Engineer: The target is a DUF3850 domain-containing protein from Bacillus, possibly just one domain of it.

Target sequence: MPIRHKLKILPEYFDCVCNDEKTFEIRKNDRGFKVGDLLELYEYIPEKDEYTGRVVIREVTYMTDYAQKDNYVVMAINRLSLIENGAKEAERLSKEIQKHVNSMRRKKREAAE

Starting nanobody: EVQLVESGGGLVQAGGSLGLSCSASGLTFSLNIMGWYRQAPGKQREFVARISNRGRTRYADTVKGRFTISRDNAKNTVYLQMNSLKPEDTAVYYCSSILSADYSYWGQGTLVTVSS

Folding the sequences together gives this model.
Amino acid sequence: MPIRHKLKILPEYFDCVCNDEKTFEIRKNDRGFKVGDLLELYEYIPEKDEYTGRVVIREVTYMTDYAQKDNYVVMAINRLSLIENGAKEAERLSKEIQKHVNSMRRKKREAAE
Amino acid sequence: EVQLVESGGGLVQAGGSLGLSCSASGLTFSLNIMGWYRQAPGKQREFVARISNRGRTRYADTVKGRFTISRDNAKNTVYLQMNSLKPEDTAVYYCSSILSADYSYWGQGTLVTVSS
């Protein structure tokens, strides 16, 4: 069963991933990323410590650490359409993740009040 | 090797203006988000402004309307124009090239002192 990795992504890069303009992620491989795993990319504003509420899911289809800083990997990311019924499954997972993100934002807002 | 070199820091009177610049080498400048952060004595480094590879800007609430970030991709340079300076703007200002949420390059910083 593929592992689902939760990652924060800046708003400026989030749109590029959603539009398939940015089809890769470079990350420190402290989570043991593997081909076939899923990336849950949560749009996040670091200076506010705040999630925007948007999330996108991608599948890791290729990896390399060639010419990278130690412990960093480049991951090619694709829509789940490479899996049978991937578009339908991606929509289902996105709805479940959106509920989770909304819950986290509500709890954080309530704790700060 | 990646290098980010800030310049333009100095002493300025409150209400004055100062322009910072950051020259980048050893990376593809036009592809990266570039940013400015600052650290006052005894405080944590805080966000000031960033500019995307497409020119979209974001600012900390404390500097909105007073500071302007811009970039010149032909010169591999990012700028921070600081107007209506206040003593609380006193800090070491750092340039950053932001490749992902957890992968950034940093300059060594330039000191800005705003006197009353």
């Amino acid at each position: 069963m593929p592992i689902r990795h939760k990652l924060k992504i800046l708003p400026e890069y989030f749109d590029c991933v959603c539009n398939d303009e940015k089809t890769f992620e470079i990350r420190k491989n402290d989570r043991g990323f593997k081909v076939g795993d899923l990336l849950e990319l949560y749009e996040y504003i670091p200076e506010k410590d705040e999630y925007t509420g948007r999330v996108v899911i991608r599948e890791v289809t290729y990896m390399t650490d060639y010419a990278q800083k130690d412990n960093y990997v480049v991951m090619a990311i694709n829509r789940l359409s490479l899996i049978e019924n991937g578009a339908k499954e991606a929509e289902r997972l996105s709805k479940e993740i959106q509920k989770h993100v909304n819950s986290m934002r509500r709890k954080k807002r309530e704790a700060a009040e | 090797e990646v290098q980010l070199v800030e310049s333009g820091g100095g002493l300025v009177q409150a209400g004055g203006s100062l322009g910072l610049s950051c020259s980048a080498s050893g990376l593809t400048f036009s592809l990266n988000i570039m940013g400015w952060y600052r650290q006052a004595p005894g405080k944590q480094r805080e966000f000031v402004a960033r500019i995307s590879n497409r020119g979209r800007t974001r600012y900390a609430d404390t500097v909105k309307g007073r500071f302007t970030i811009s970039r010149d991709n032909a010169k591999n340079t990012v700028y921070l124009q600081m107007n209506s300076l206040k003593p609380e703007d006193t800090a070491v200002y750092y340039c950053s090239s932001i490749l992902s949420a957890d992968y950034s390059y940093w300059g060594q910083g330039t000191l800005v002192t705003v006197s009353s």

How does the nanobody sit?

Analyst: Numbering each chain sequentially, CDR1's I33 rests on target E12 and Y13. CDR2's arginines face target E12, D15, E21 and E47, while CDR3 reaches target K8, Y13, I26, K69 and Y72. These structures, and every change in binding that follows, are computed predictions unconfirmed by measurement.

Engineer: Each candidate edits the best design so far, the parent. What do R50N, I98V, L99M and A101D do?

Analyst: The candidate ranks far worse, with no reliable pose. Asparagine cannot keep binder R50's salt bridges to target E12 and E47, a plausible cost, though three CDR3 edits come with it.

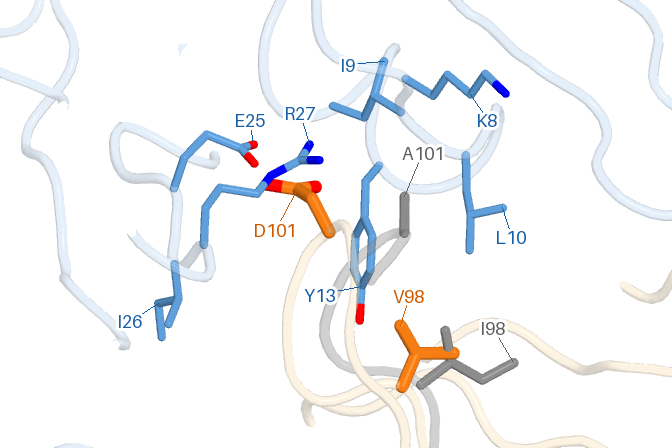
A101D and I98V overlaid on the parent's pose near target K8, L10 and Y13, with old side chains gray, new ones orange and target residues blue. Throughout, dashed lines are the polar contacts of just the one model drawn; the description keeps to bonds found in a majority of the models.

Engineer: What about N32D, R56L, A101I and Y103F?

Analyst: This ranks better and becomes the parent. Binder A101 touched only target K8; isoleucine also reaches L10, Y44 and P46, probably burying more nonpolar surface. The set gains despite losing binder R56's salt bridge to target D15 and position 103's contact with target I26. Binder D32 still only grazes target Y13.

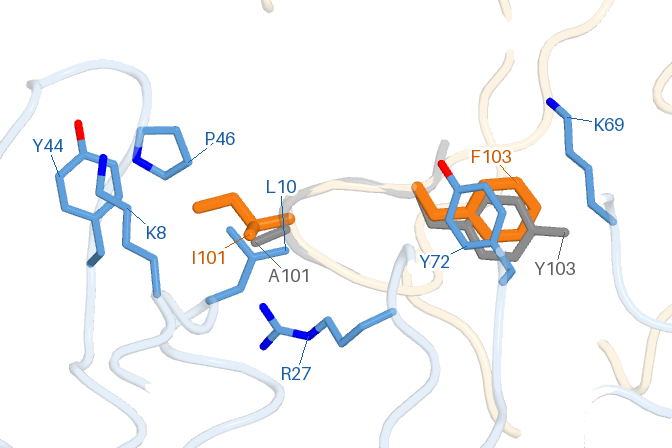
A101I and Y103F with target K8, L10, Y44, P46, K69 and Y72.

Engineer: And F103T alone?

Analyst: It comes out about level, so the parent stays. Threonine keeps target Y72 but releases K69, which binder Y105 picks up. Binder S100 trades its hydrogen bond to target I26 for contact with R27. Such shifts may offset the missing ring.

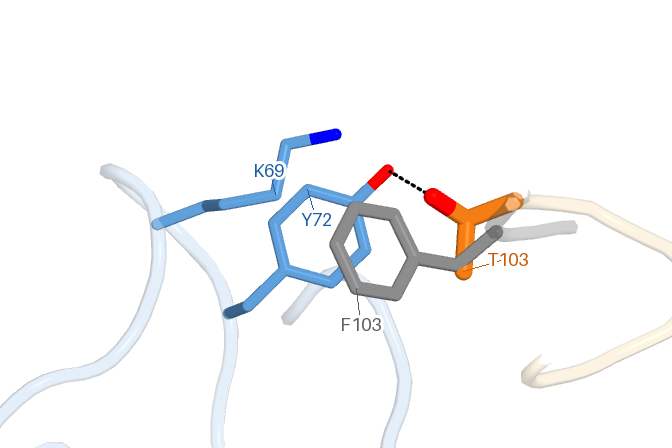
F103T with target K69 and Y72.

Engineer: What happens with N53G in CDR2?

Analyst: The ranking hardly moves, and the edit is not kept. Neither asparagine nor glycine touches the target consistently.

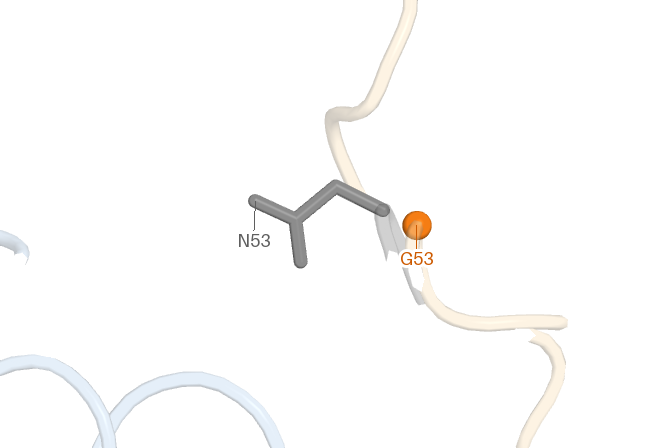
N53G, with no target residue close enough to draw.

Engineer: How does L99I in CDR3 fare?

Analyst: It comes out ahead in the prediction and carries forward. Leucine only brushed target Y13, whereas isoleucine packs against target I26. Both are hydrophobic and equal in size, so branching nearer the backbone probably gives a better fit.

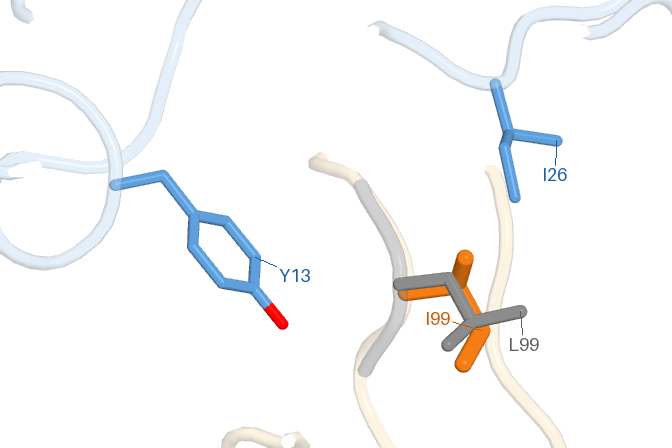
L99I with target Y13 and I26.

Engineer: Suppose we combine D32W, I33V, N53G and L56M?

Analyst: That ranks better, and all four enter the parent. Binder position 32 goes from grazing target Y13 to laying a large ring against target F24, a plausible source of the gain. Binder V33 retains target E12 and the backbone hydrogen bond to Y13, ceding target L10 to binder I98. Binder G53 and M56 make no lasting contact.

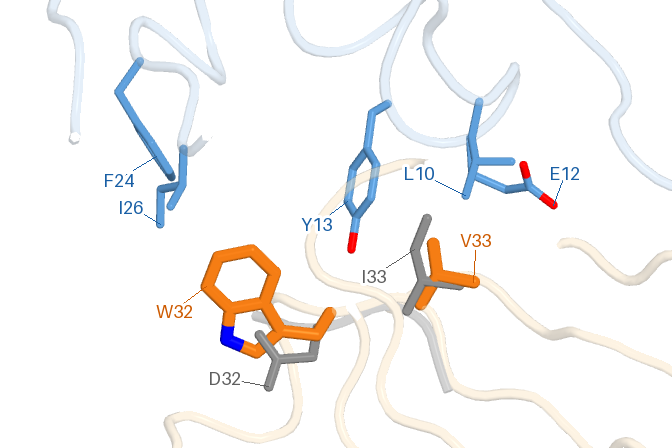
I33V and D32W with target L10, E12, Y13, F24 and I26.

Engineer: What of R50H, I99L, I101Q and F103M?

Analyst: The candidate falls far behind, and its placement is uncertain. Histidine is shorter than binder R50 and mostly neutral, a poor match for target E12 and E47. But the set also reverses L99I and puts a polar group by target L10 and P46, so the cause is unresolved.

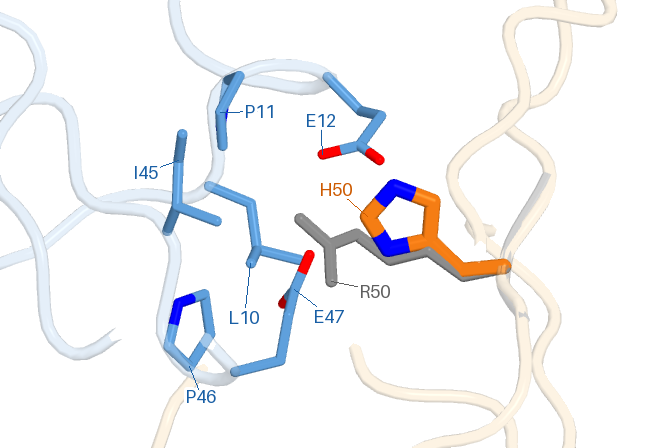
R50H overlaid on the parent's pose near target E12 and E47.

Engineer: How about R50W, R58H, I98W and D102Q?

Analyst: These rank far worse, with no dependable binding arrangement. Both binder arginines that pair with target E12 disappear, and tryptophan may crowd the space where binder I98 met target L10.

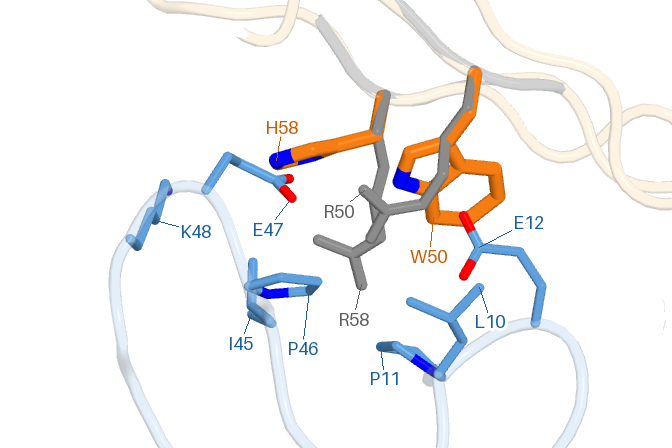
R50W and R58H overlaid on the parent's pose near target P11, E12 and E47.

Engineer: What does I98Q do by itself?

Analyst: It ranks far worse. Glutamine keeps the contact with target L10 and the backbone hydrogen bond to Y13. Binder W32 loses target F24, although binder I99 picks it up. The contacts explain little; a polar amide may simply suit leucine's neighborhood badly.

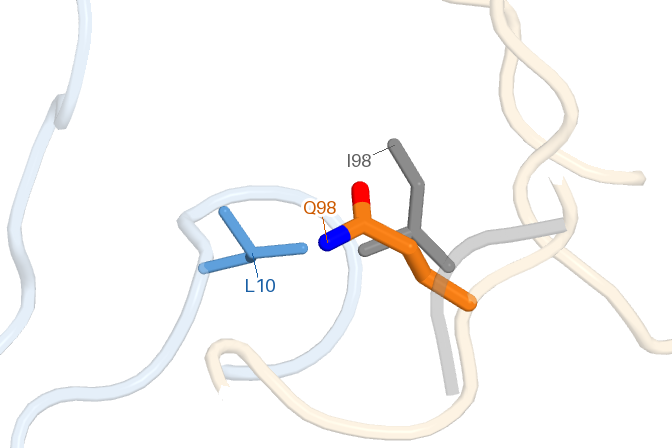
I98Q with target L10.

Engineer: And R50Q, S100Y, D102Y and F103M together?

Analyst: They come out far behind, and no pose can be trusted. Glutamine removes binder R50's charge, and a bulky tyrosine replaces binder S100, which hydrogen-bonded to the backbone of target I26. Either could contribute.

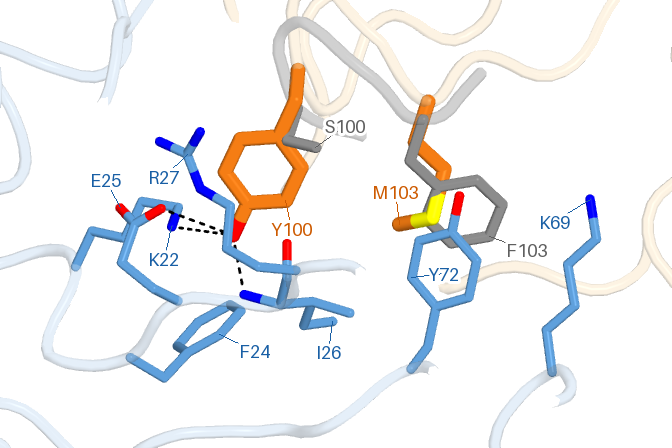
S100Y and F103M with target I26, R27, K69 and Y72.

Engineer: Where do R54P, R58N, D102Q and F103L land?

Analyst: Far behind the parent. Binder P54 touches target C16 but gives up the salt bridge to E21, and binder N58 offers target E12 a hydrogen bond in place of a charge pair. Binder Q102 and L103 sit clear of the target, and binder W32 leaves target F24.

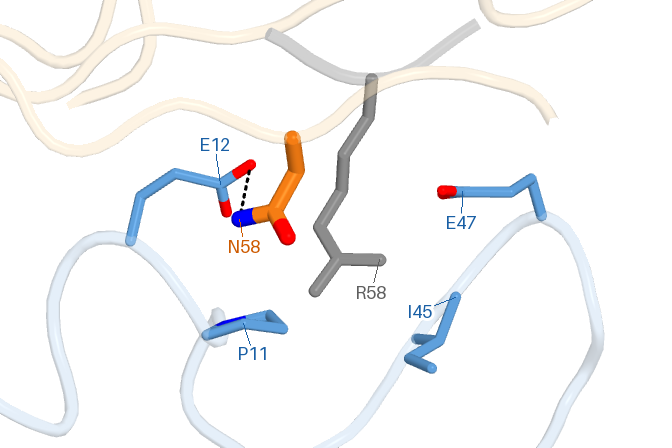
R58N with target P11, E12, I45 and E47.

Engineer: What follows from V33I, R58L, I98S and S100D?

Analyst: A far worse ranking. Binder positions 33 and 98 both lose their backbone hydrogen bonds to target Y13. Binder L58 cannot form a salt bridge with target E12, and binder D100 loses serine's bond to target I26. Packing on target F24 and K69 also goes, suggesting a shifted interface.

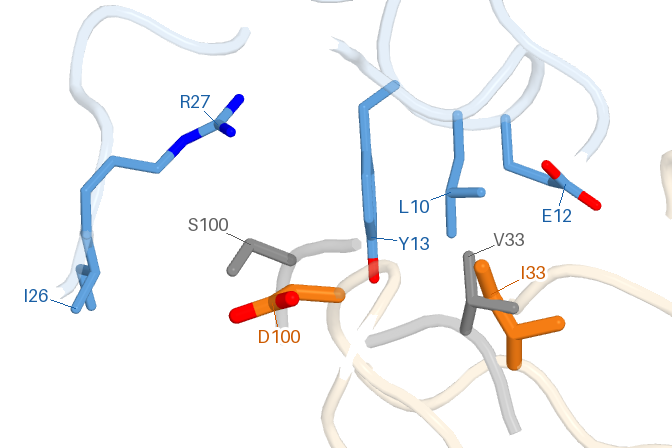
V33I and S100D with target E12, Y13, I26 and R27.

Engineer: What about L31F with R54K?

Analyst: The pair ranks better and joins the parent. Lysine preserves arginine's positive charge and salt bridge to target E21, while phenylalanine, like leucine, only skims target Y13. The contacts do not explain the gain.

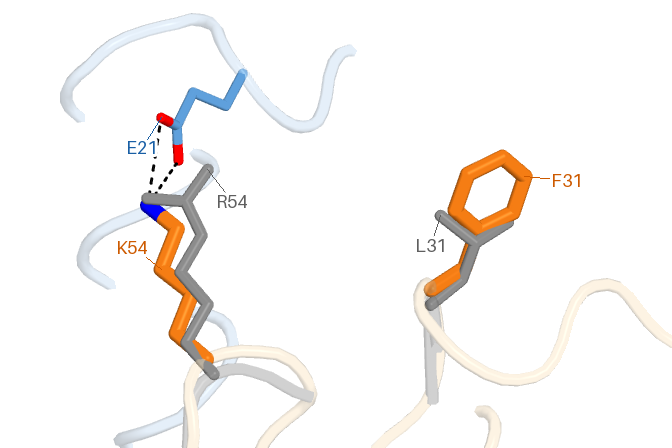
R54K and L31F with target E21.

Engineer: How do R50W and S52A compare?

Analyst: They rank far worse. Binder A52 still touches target E12, as serine did. Binder W50 packs against target L10 and P46 but forfeits the salt bridges to E12 and E47, suggesting that nonpolar contact cannot replace charge here.

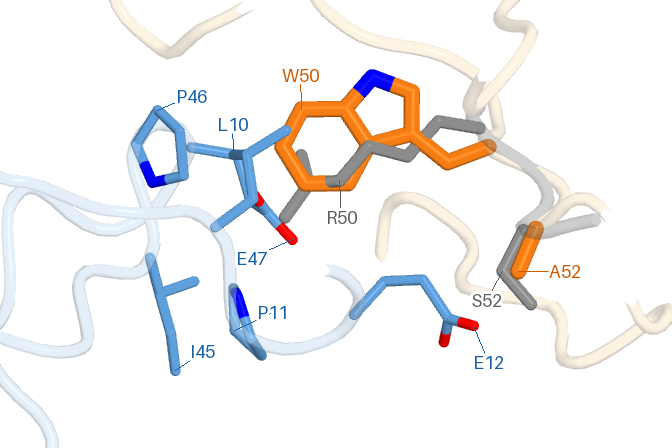
R50W and S52A with target L10, E12, P46 and E47.

Engineer: And I98Q on the current parent?

Analyst: It comes out behind, though less severely than before. The contacts with target L10 and Y13 survive, while binder F103 loses target I26 and binder I101 gains target Y44. Losing on two parents suggests that isoleucine's hydrophobic character matters.

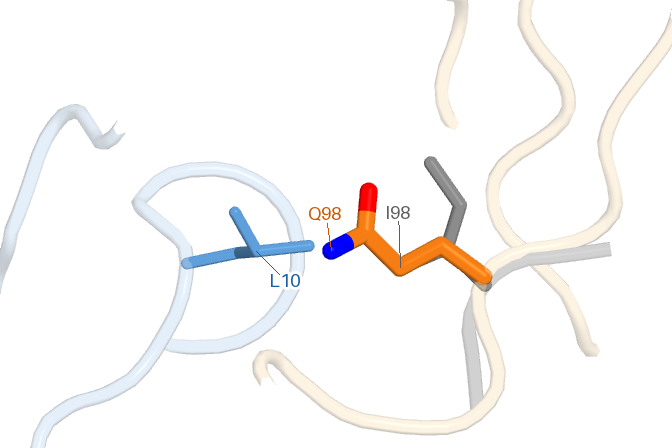
I98Q beside target L10.

Engineer: What do K54I, I99M, I101V and D102S give?

Analyst: A candidate that ranks far worse and has no convincing pose. Isoleucine cannot pair with target E21 as binder K54 did, and the binder isoleucines against target I26 and L10 both change. Their separate costs are unknown.

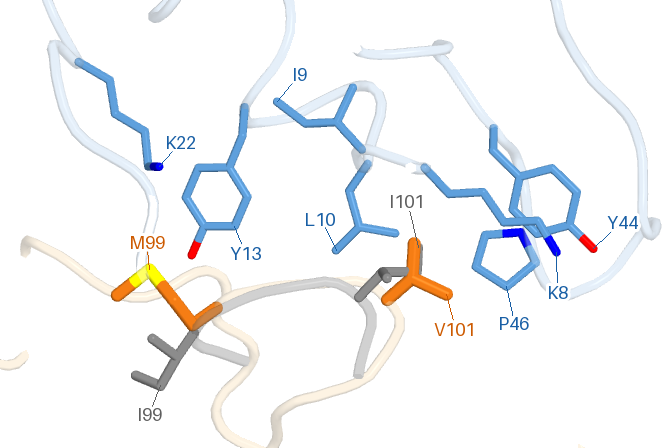
I101V and I99M with target K8, I9, L10, Y13 and P46.

Engineer: How about V33Y, K54H, R58V and F103N?

Analyst: The prediction puts them far behind, without a settled placement. The binder charges facing target E21 and E12 are largely removed, and tyrosine may be too large for valine's spot against target E12 and Y13.

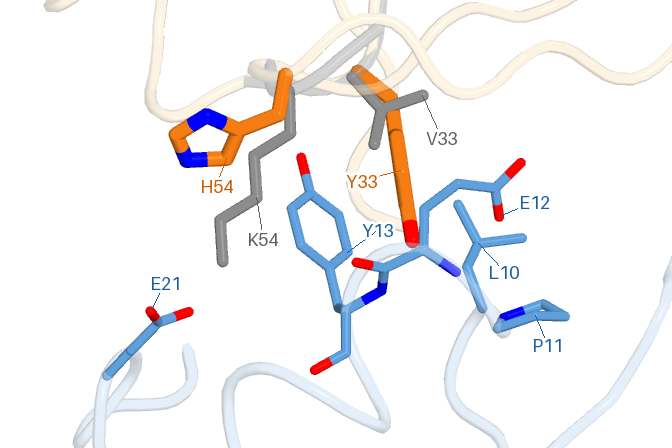
V33Y and K54H overlaid on the parent's pose near target E12, Y13 and E21.

Engineer: And V33P alone?

Analyst: It ranks far worse. Proline still packs against target E12 and Y13, but valine's backbone hydrogen bond to Y13 is gone, probably because proline has no amide hydrogen to donate. Binder I99 gains a backbone bond to that tyrosine, apparently without compensating.

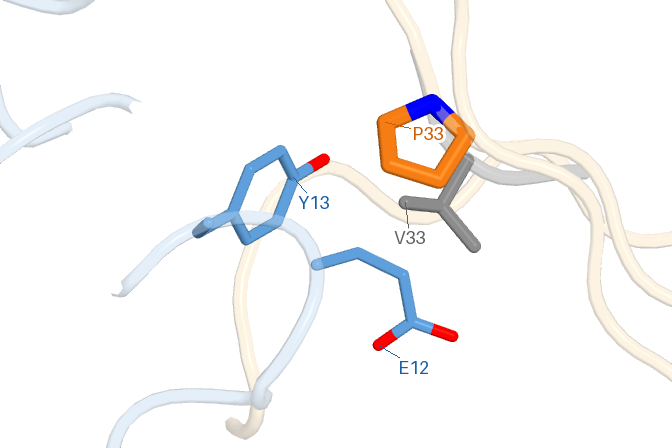
V33P with target E12 and Y13.

Engineer: Which design is best overall?

Analyst: The parent formed by L31F and R54K, which also carries N32W, I33V, N53G, R56M, L99I, A101I and Y103F relative to the start. It ranks far better than the starting design, with a confidently predicted interface.

Final sequence: EVQLVESGGGLVQAGGSLGLSCSASGLTFSFWVMGWYRQAPGKQREFVARISGKGMTRYADTVKGRFTISRDNAKNTVYLQMNSLKPEDTAVYYCSSIISIDFSYWGQGTLVTVSS

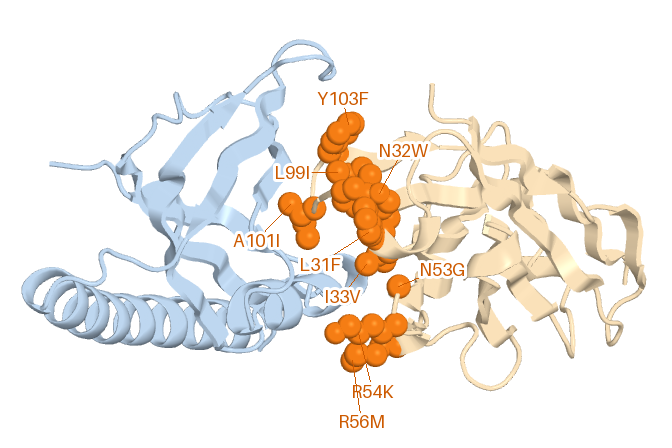
The final complex, with the target pale blue, the binder pale orange and side chains that differ from the start as orange spheres.

Engineer: So what does this target want from a binder?

Analyst: The predictions favor positive charge facing its glutamates: binder R50 for target E12 and E47, R58 for E12, and lysine or arginine at 54 for E21. Every candidate replacing those charges ranks far worse, though always alongside other edits.

They also favor hydrophobic packing: binder W32 on target F24, and isoleucines at 98, 99 and 101 on target L10, I26 and the patch around P46. Binder V33 and I98 hold target Y13 through backbone hydrogen bonds, and the small, polar binder S100 bonds to the backbone of target I26. Binder position 53 tolerates glycine, and 103 accepts threonine as well as phenylalanine. The clearest things to avoid, each shown by a single edit, are proline at binder position 33 and glutamine at 98.